# Mutating a minibinder against a bacterial carboxypeptidase regulatory-like domain

The starting design is a 94-residue minibinder of mixed strands and helices, and its modelled position on the target is uncertain. That target is a bacterial carboxypeptidase regulatory-like domain-containing protein, possibly just one domain of it. Every structure and outcome here is computed, and none comes from a binding measurement.

Target sequence: MTFAEDEPEWDEEAADAMVGAVVLIGITVRRAEGDEQTQMHGVIQSADPHNGVEIILSGQREGETYRLPPDLGAFEPAAPGEYRLRSTGEVVVDPDFVTSWTVEAPPN

Starting design: NEEDEDEGGDGWLFVRVVVPDTADLEAVQRLYVSIIERVDKRPNPWLVSRVVRRGGYWHIIYFIVEATRRVGTRIRERLLEEGFTEEQISIFPL

Each mutant is built on the best design so far, the incumbent, and compared with it. Mutations always belong to the binder, and target residues are identified as such.

## S49Y

With S49Y applied, predicted binding to the target is reduced. A small serine on the binder's second strand becomes a bulky tyrosine. Neither version settles into a reliable pose, so contacts cannot explain the loss. The starting design remains the incumbent.

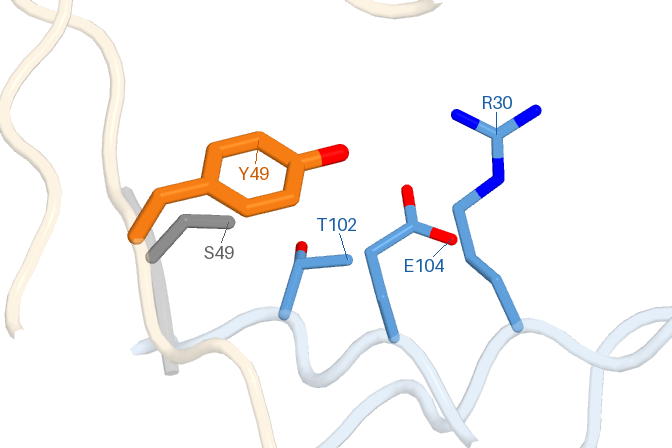
S49Y near target R30, T102 and E104, with the old side chain gray, the new one orange and target residues blue. Throughout, dashed lines are the polar contacts of just the one model drawn; the text follows the consensus of the predictions, so the two can differ.

## W46L

With W46L in place, the binder roughly matches the incumbent in the predictions. Leucine keeps this loop position hydrophobic but gives up tryptophan's broad ring. The binder's placement stays uncertain, so the tie says little about either side chain. W46 is retained.

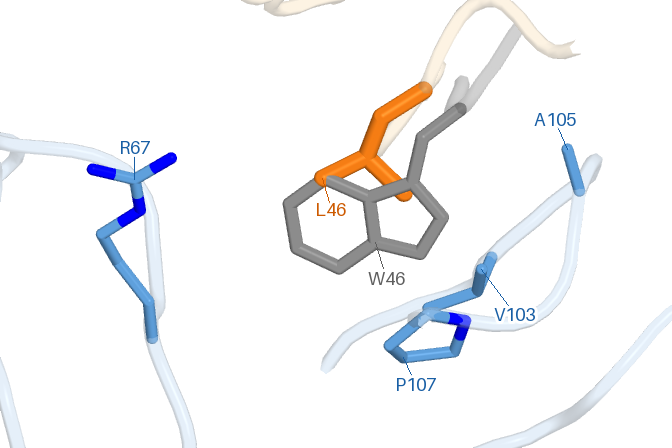
W46L shown with target R67, V103, A105 and P107.

## W12K

The W12K mutant, set against the incumbent, is predicted to be a weaker binder. It trades an aromatic ring on the first strand for a flexible, positively charged chain. With no dependable pose for either design, the cause remains open, and the mutation is dropped.

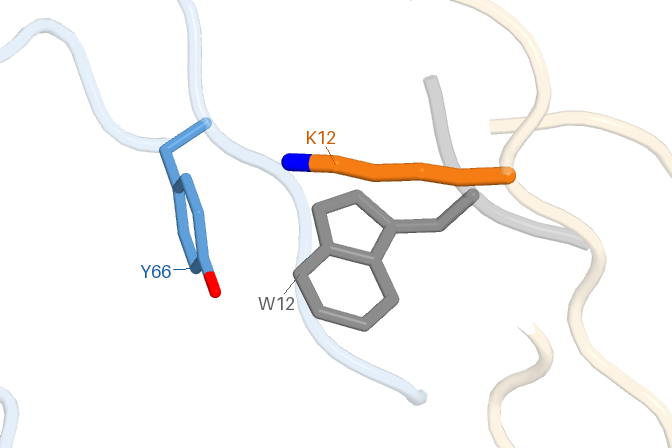
W12K beside target Y66, with the old binder laid onto the new pose.

## L94E

L94E weakens predicted affinity for the target. The binder's last residue changes from hydrophobic to acidic, adding a negative charge beside that of the chain terminus. Again, neither complex is certain enough to interpret. Leucine stays.

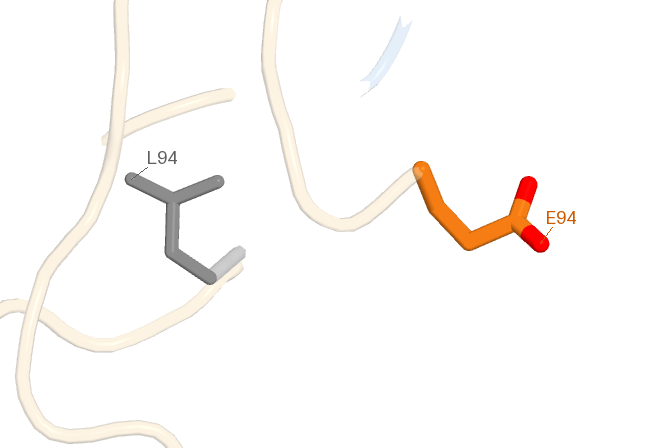
L94E, with the old binder laid onto the new pose and no target residue close enough to draw.

## F63Y

With F63Y applied, predicted binding is greatly enhanced. One added hydroxyl on the third strand takes the binder from an uncertain placement to a well-defined one. Y63 rests against target P69, D71 and W101, and forms a hydrogen bond with that same aspartate.

Tyrosine seems to suit this mixed patch because its ring can meet proline and tryptophan while its hydroxyl donates to a carboxylate, which phenylalanine cannot do. This mutant becomes the incumbent.

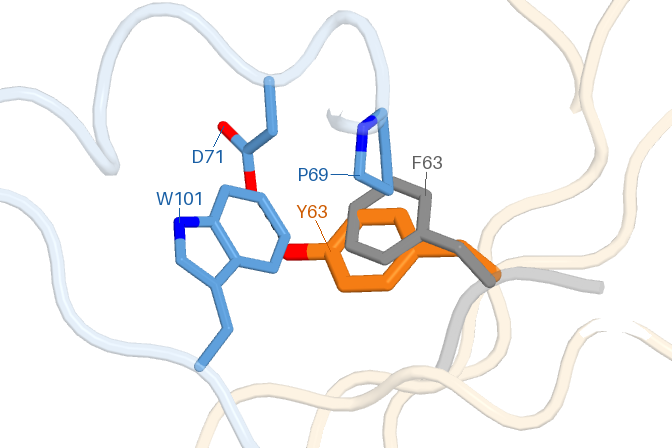
F63Y shown with target P69, D71 and W101.

## R16H

With R16H in place, the binder is predicted to underperform the incumbent by a wide margin. R16, on the first strand, only grazes target A4. Histidine makes no lasting contact, and the binder shifts position.

So light a touch hardly explains so large a loss. Arginine's reach and charge may matter near the target's acidic N-terminal stretch, but that is an inference. R16 is kept.

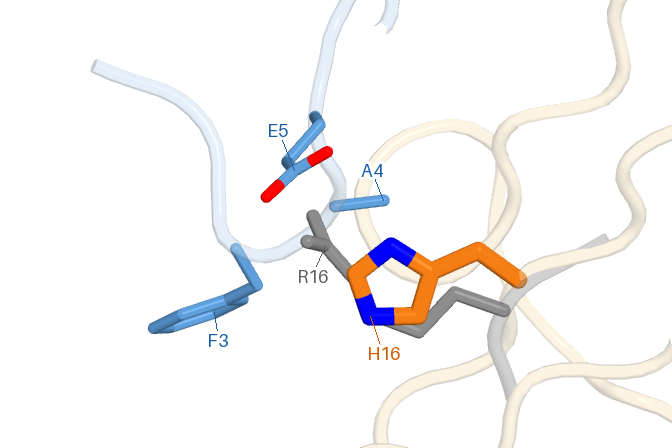
R16H shown with target F3, A4 and E5.

## L94F

Set against the incumbent, the L94F mutant is a far weaker binder in the predictions. Leucine nestles against target W10, P49 and P70. Phenylalanine keeps target W10 and P70 but exchanges P49 for P8, while binder Q29 gains a hydrogen bond to target R30.

The rigid ring may fit less well than a branched chain, though these contacts leave the size of the drop unexplained. The incumbent stands.

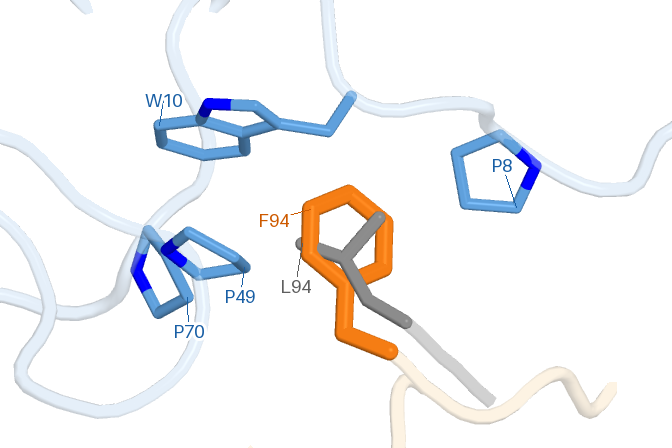
L94F shown with target P8, W10, P49 and P70.

## R50G

R50G sharply weakens predicted affinity. From the second strand, R50 forms a salt bridge with target D71 and lies against target A74 and W101. With glycine there, the binder no longer docks convincingly. Losing both the charge pairing and the packing is a likely cause, and glycine may also loosen the strand. Arginine stays.

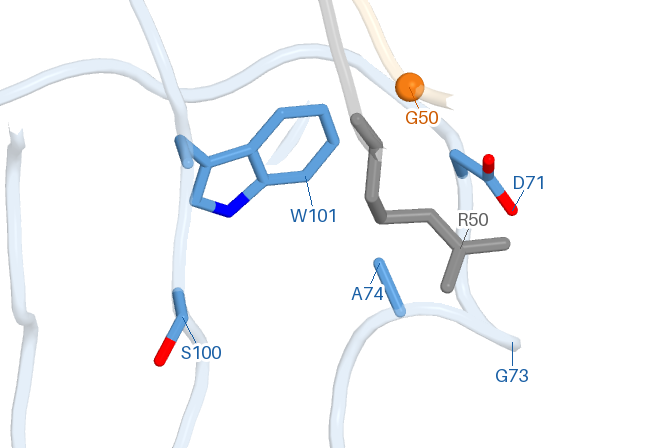
R50G shown with target D71, G73, A74, S100 and W101.

## Y63R

With Y63R applied, binding is expected to be greatly reduced. Tyrosine's packing against target P69, D71 and W101 gives way to a complex with no reliable arrangement. Arginine could in principle pair with the aspartate, but a positive charge apparently cannot replace a ring bearing a well-placed hydroxyl. Y63 is retained.

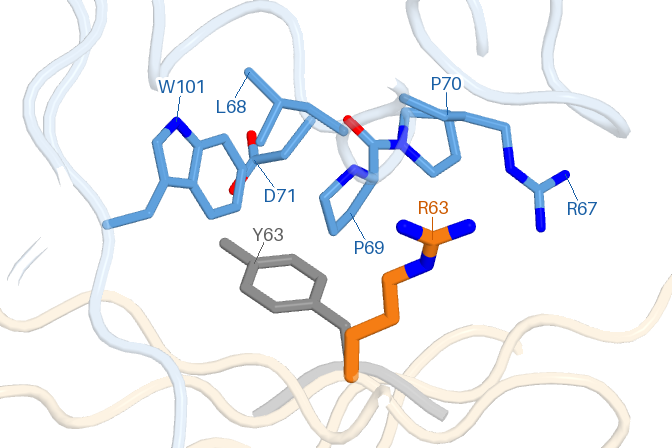
Y63R laid onto the earlier design's pose, with target R67, L68, P69, P70, D71 and W101.

## V65Y

With V65Y in place, the binder outperforms the incumbent in the predictions. Valine, on the third strand, only brushes target R67. Tyrosine lies against that arginine and hydrogen-bonds to it, so its longer reach and polar tip plausibly help.

The surroundings adjust too. Binder D10 gains packing against target H50. Binder W12 moves its hydrogen bond from the backbone of target H50 to that of N51 and picks up contact with target R67, while binder F14 leaves target P70 and D71. The benefit may reflect this whole rearrangement. V65Y is carried forward.

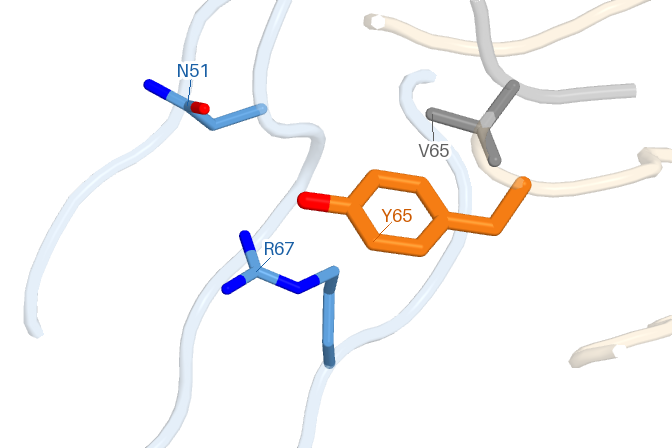
V65Y shown with target N51 and R67.

## W46L on the F63Y+V65Y background

The W46L mutant, set against the present incumbent, is a weaker predicted binder. W46 sits against target Y66 and V103 and hydrogen-bonds to the backbone of target R67. Leucine, which lacks both the broad ring and its NH donor, merely skims that arginine. A new hydrogen bond from binder Y62 to target E104 evidently does not compensate, so W46 stays.

The same mutation is neutral in the starting design, perhaps because there is no settled interface there to disturb.

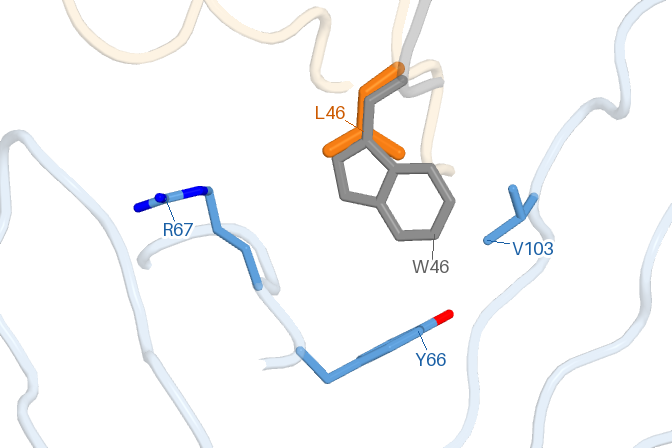
W46L shown with target Y66, R67 and V103.

## L47I

L47I improves predicted affinity for the target. Both residues, on the second strand, touch target E104 and share a backbone-to-backbone hydrogen bond with it. Elsewhere, binder R16 gains a hydrogen bond to the backbone of target F3, and binder F92 loses contact with target P8.

The local contacts do not explain the gain. Isoleucine branches close to the backbone and favors strand conformations, so it may steady the pairing. This mutant becomes the incumbent.

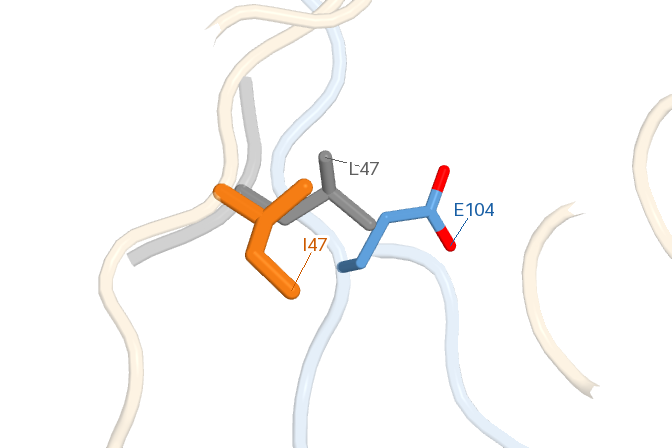
L47I shown with target E104.

## S90M

With S90M applied, predicted binding is roughly maintained. Serine, on the fourth strand, hydrogen-bonds to the backbone of target F3 and A4, whereas methionine finds no consistent partner. Binder Q29 also stops packing against target R30. The serine's bonds appear to add little, but with no gain the mutation is left out.

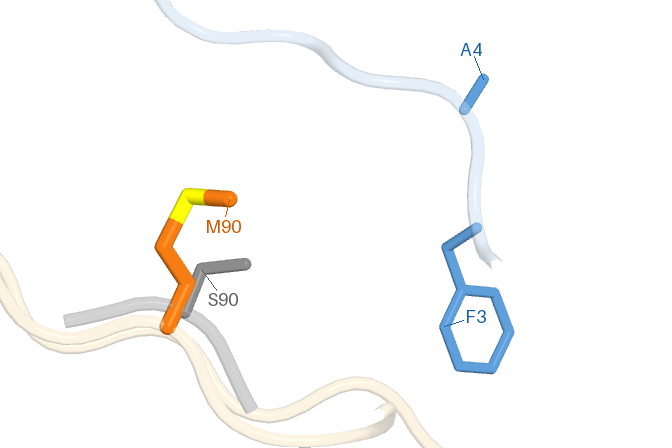
S90M shown with target F3 and A4.

## F92P

With F92P in place, the binder is predicted to be about level with the incumbent. Either residue, on the fourth strand, leans against target E7.

Elsewhere, binder F14, N44 and Y63 gain contact with target E7, P106 and P70, respectively. Binder R16 loses its bond to the target F3 backbone, and binder Y62 and L94 part from target E104 and P70. These changes may cancel out, and proline may be tolerated because the chain ends soon after. F92 stays.

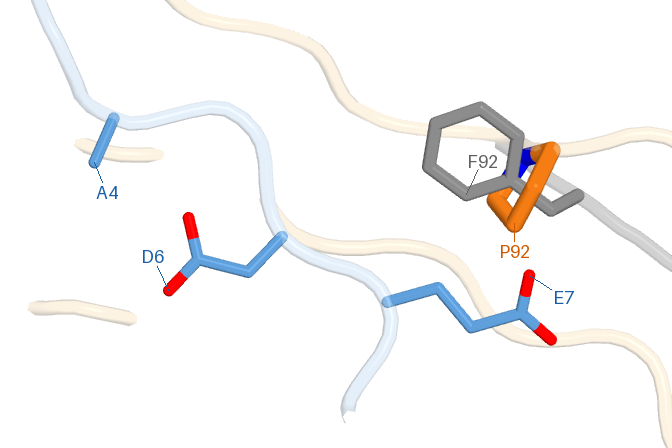
F92P shown with target A4, D6 and E7.

## E86D

The E86D mutant is computed to bind about as well as the incumbent. This loop residue becomes shorter but keeps its charge, and neither version holds a contact with the target. A conservative change outside the interface would be expected to do little, and it is not adopted.

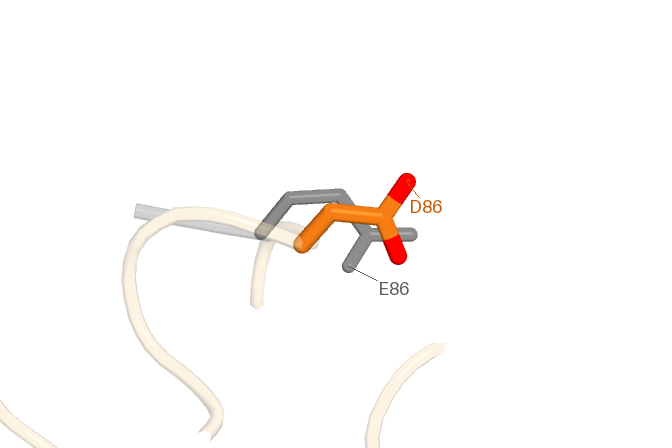
E86D, with no target residue close enough to draw.

## S90A

S90A leaves predicted affinity essentially as it is. Serine's hydrogen bonds to the backbone of target F3 and A4 are replaced by a glancing contact with target E5, and binder F92 regains target P8. Together with S90M, this suggests that those bonds are dispensable, perhaps because water satisfies the same groups equally well. The incumbent is unchanged.

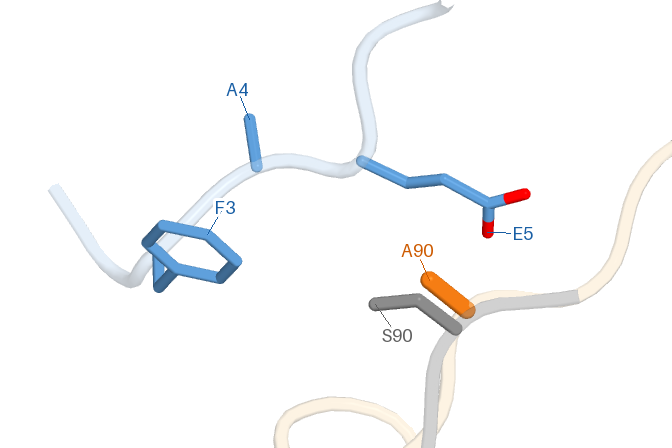
S90A shown with target F3, A4 and E5.

## Y63L

With Y63L applied, predicted binding falls steeply. Leucine still meets target P69 and W101 but loses both the packing and the hydrogen bond with target D71. The binder shifts: its D10 loses a bond to target H50, and its W12 loses the bond to the target N51 backbone and the contact with target R67.

Binder S49 gains a hydrogen bond to target E104 and binder F92 meets target P8, apparently without making up the difference. Hydrophobic bulk alone seems insufficient here, and Y63 is kept.

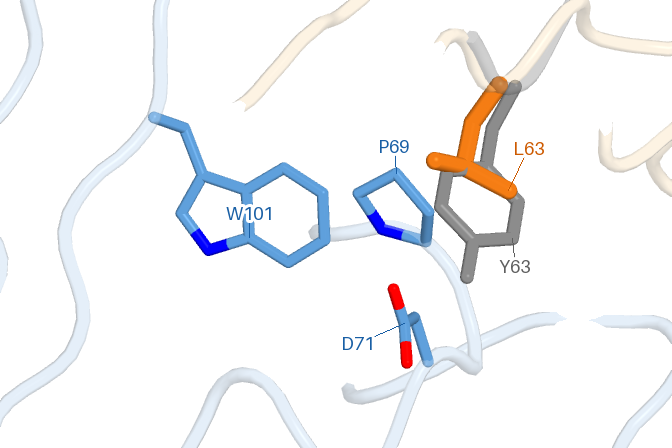
Y63L shown with target P69, D71 and W101.

## R50D

With R50D in place, the binder falls far behind the incumbent in the predictions. The salt bridge to target D71 and the packing against target A74 and W101 vanish. As the binder moves, its Q29 lets go of target R30 and its Y63 stops packing against target D71.

Repulsion between the two aspartates may contribute, but glycine also fares badly, so the loss of arginine's own interactions is the simpler explanation. R50 stays.

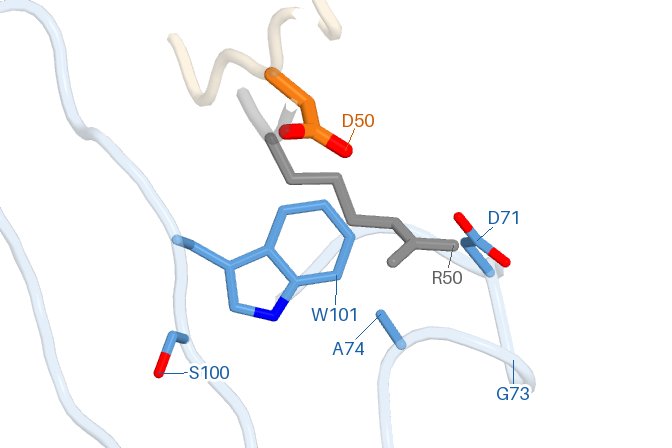
R50D shown with target D71, G73, A74, S100 and W101.

## Y32L+E37R

The Y32L+E37R mutant, set against the incumbent, is a stronger predicted binder. Both mutations lie in the first helix. Position 32 has no persistent contact with the target before or after. E37 just reaches target P107, whereas R37 lies against it and hydrogen-bonds to the backbone of target A105.

Binder R16 and N44 gain contact with target D6 and P106, respectively. Binder R16 loses its bond to the target F3 backbone, and binder V18 and Y62 leave target F3 and E104. Arginine is well suited to reaching a backbone carbonyl, but neither mutation is tested alone, so the credit belongs to the pair. Both are carried forward.

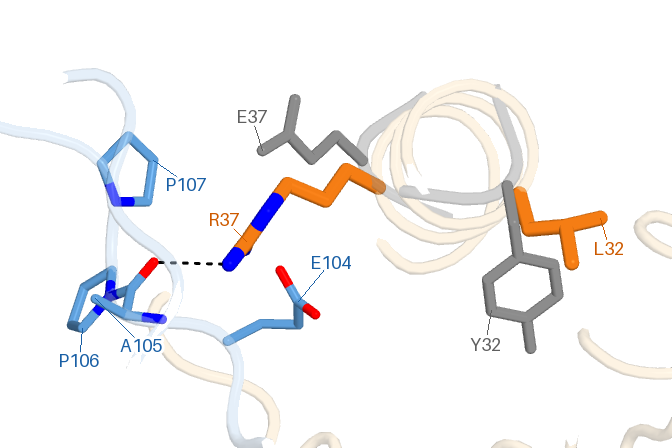
Y32L+E37R shown with target E104, A105, P106 and P107.

## The design with Y32L+E37R+L47I+F63Y+V65Y

This last incumbent is the best design overall. It is predicted to bind far better than the start, and its interface is modelled with confidence.

Final design: NEEDEDEGGDGWLFVRVVVPDTADLEAVQRLLVSIIRRVDKRPNPWIVSRVVRRGGYWHIIYYIYEATRRVGTRIRERLLEEGFTEEQISIFPL

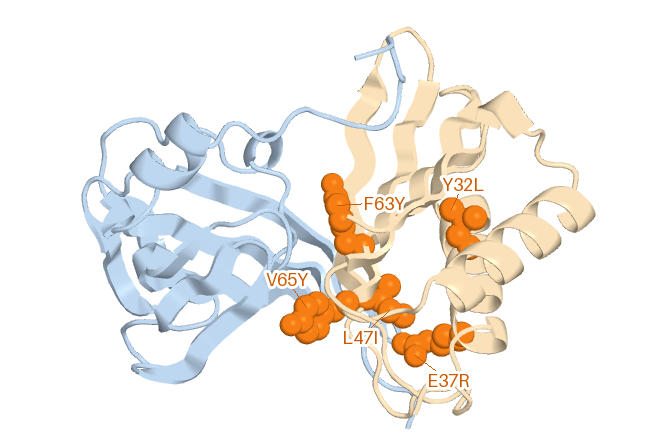
The whole final complex, with the target pale blue, the binder pale orange and side chains that differ from the start as orange spheres.

## What this target wants from a binder

Above all, the predictions favor engaging target D71 and W101 with a tyrosine at binder position 63 and an arginine at 50. Each pairs a polar interaction with packing. Phenylalanine, leucine or arginine at 63, and glycine or aspartate at 50, all fare far worse.

Beside them, binder I47 and S49 pair backbone to backbone with target E104 and T102, while binder V48 meets target P69, W101 and V103. Isoleucine is favored over leucine at 47. Around target R67, the predictions prefer large aromatics that can also form hydrogen bonds, namely binder W12, W46 and Y65.

Farther out, they favor binder R16, which ends up in a salt bridge with target D6, and binder L94 against target P70. Binder L32 and R37 are favored as a pair, with the arginine reaching the target's C-terminal tail. Binder positions 86, 90 and 92 tolerate the changes tried.

Besides disturbing positions 50 and 63, the predictions argue against histidine at 16, phenylalanine at 94 and leucine at 46 once the binder is seated. Lysine at 12, tyrosine at 49 and glutamate at 94 are also disfavored, though each is tested only while the binder's placement is uncertain.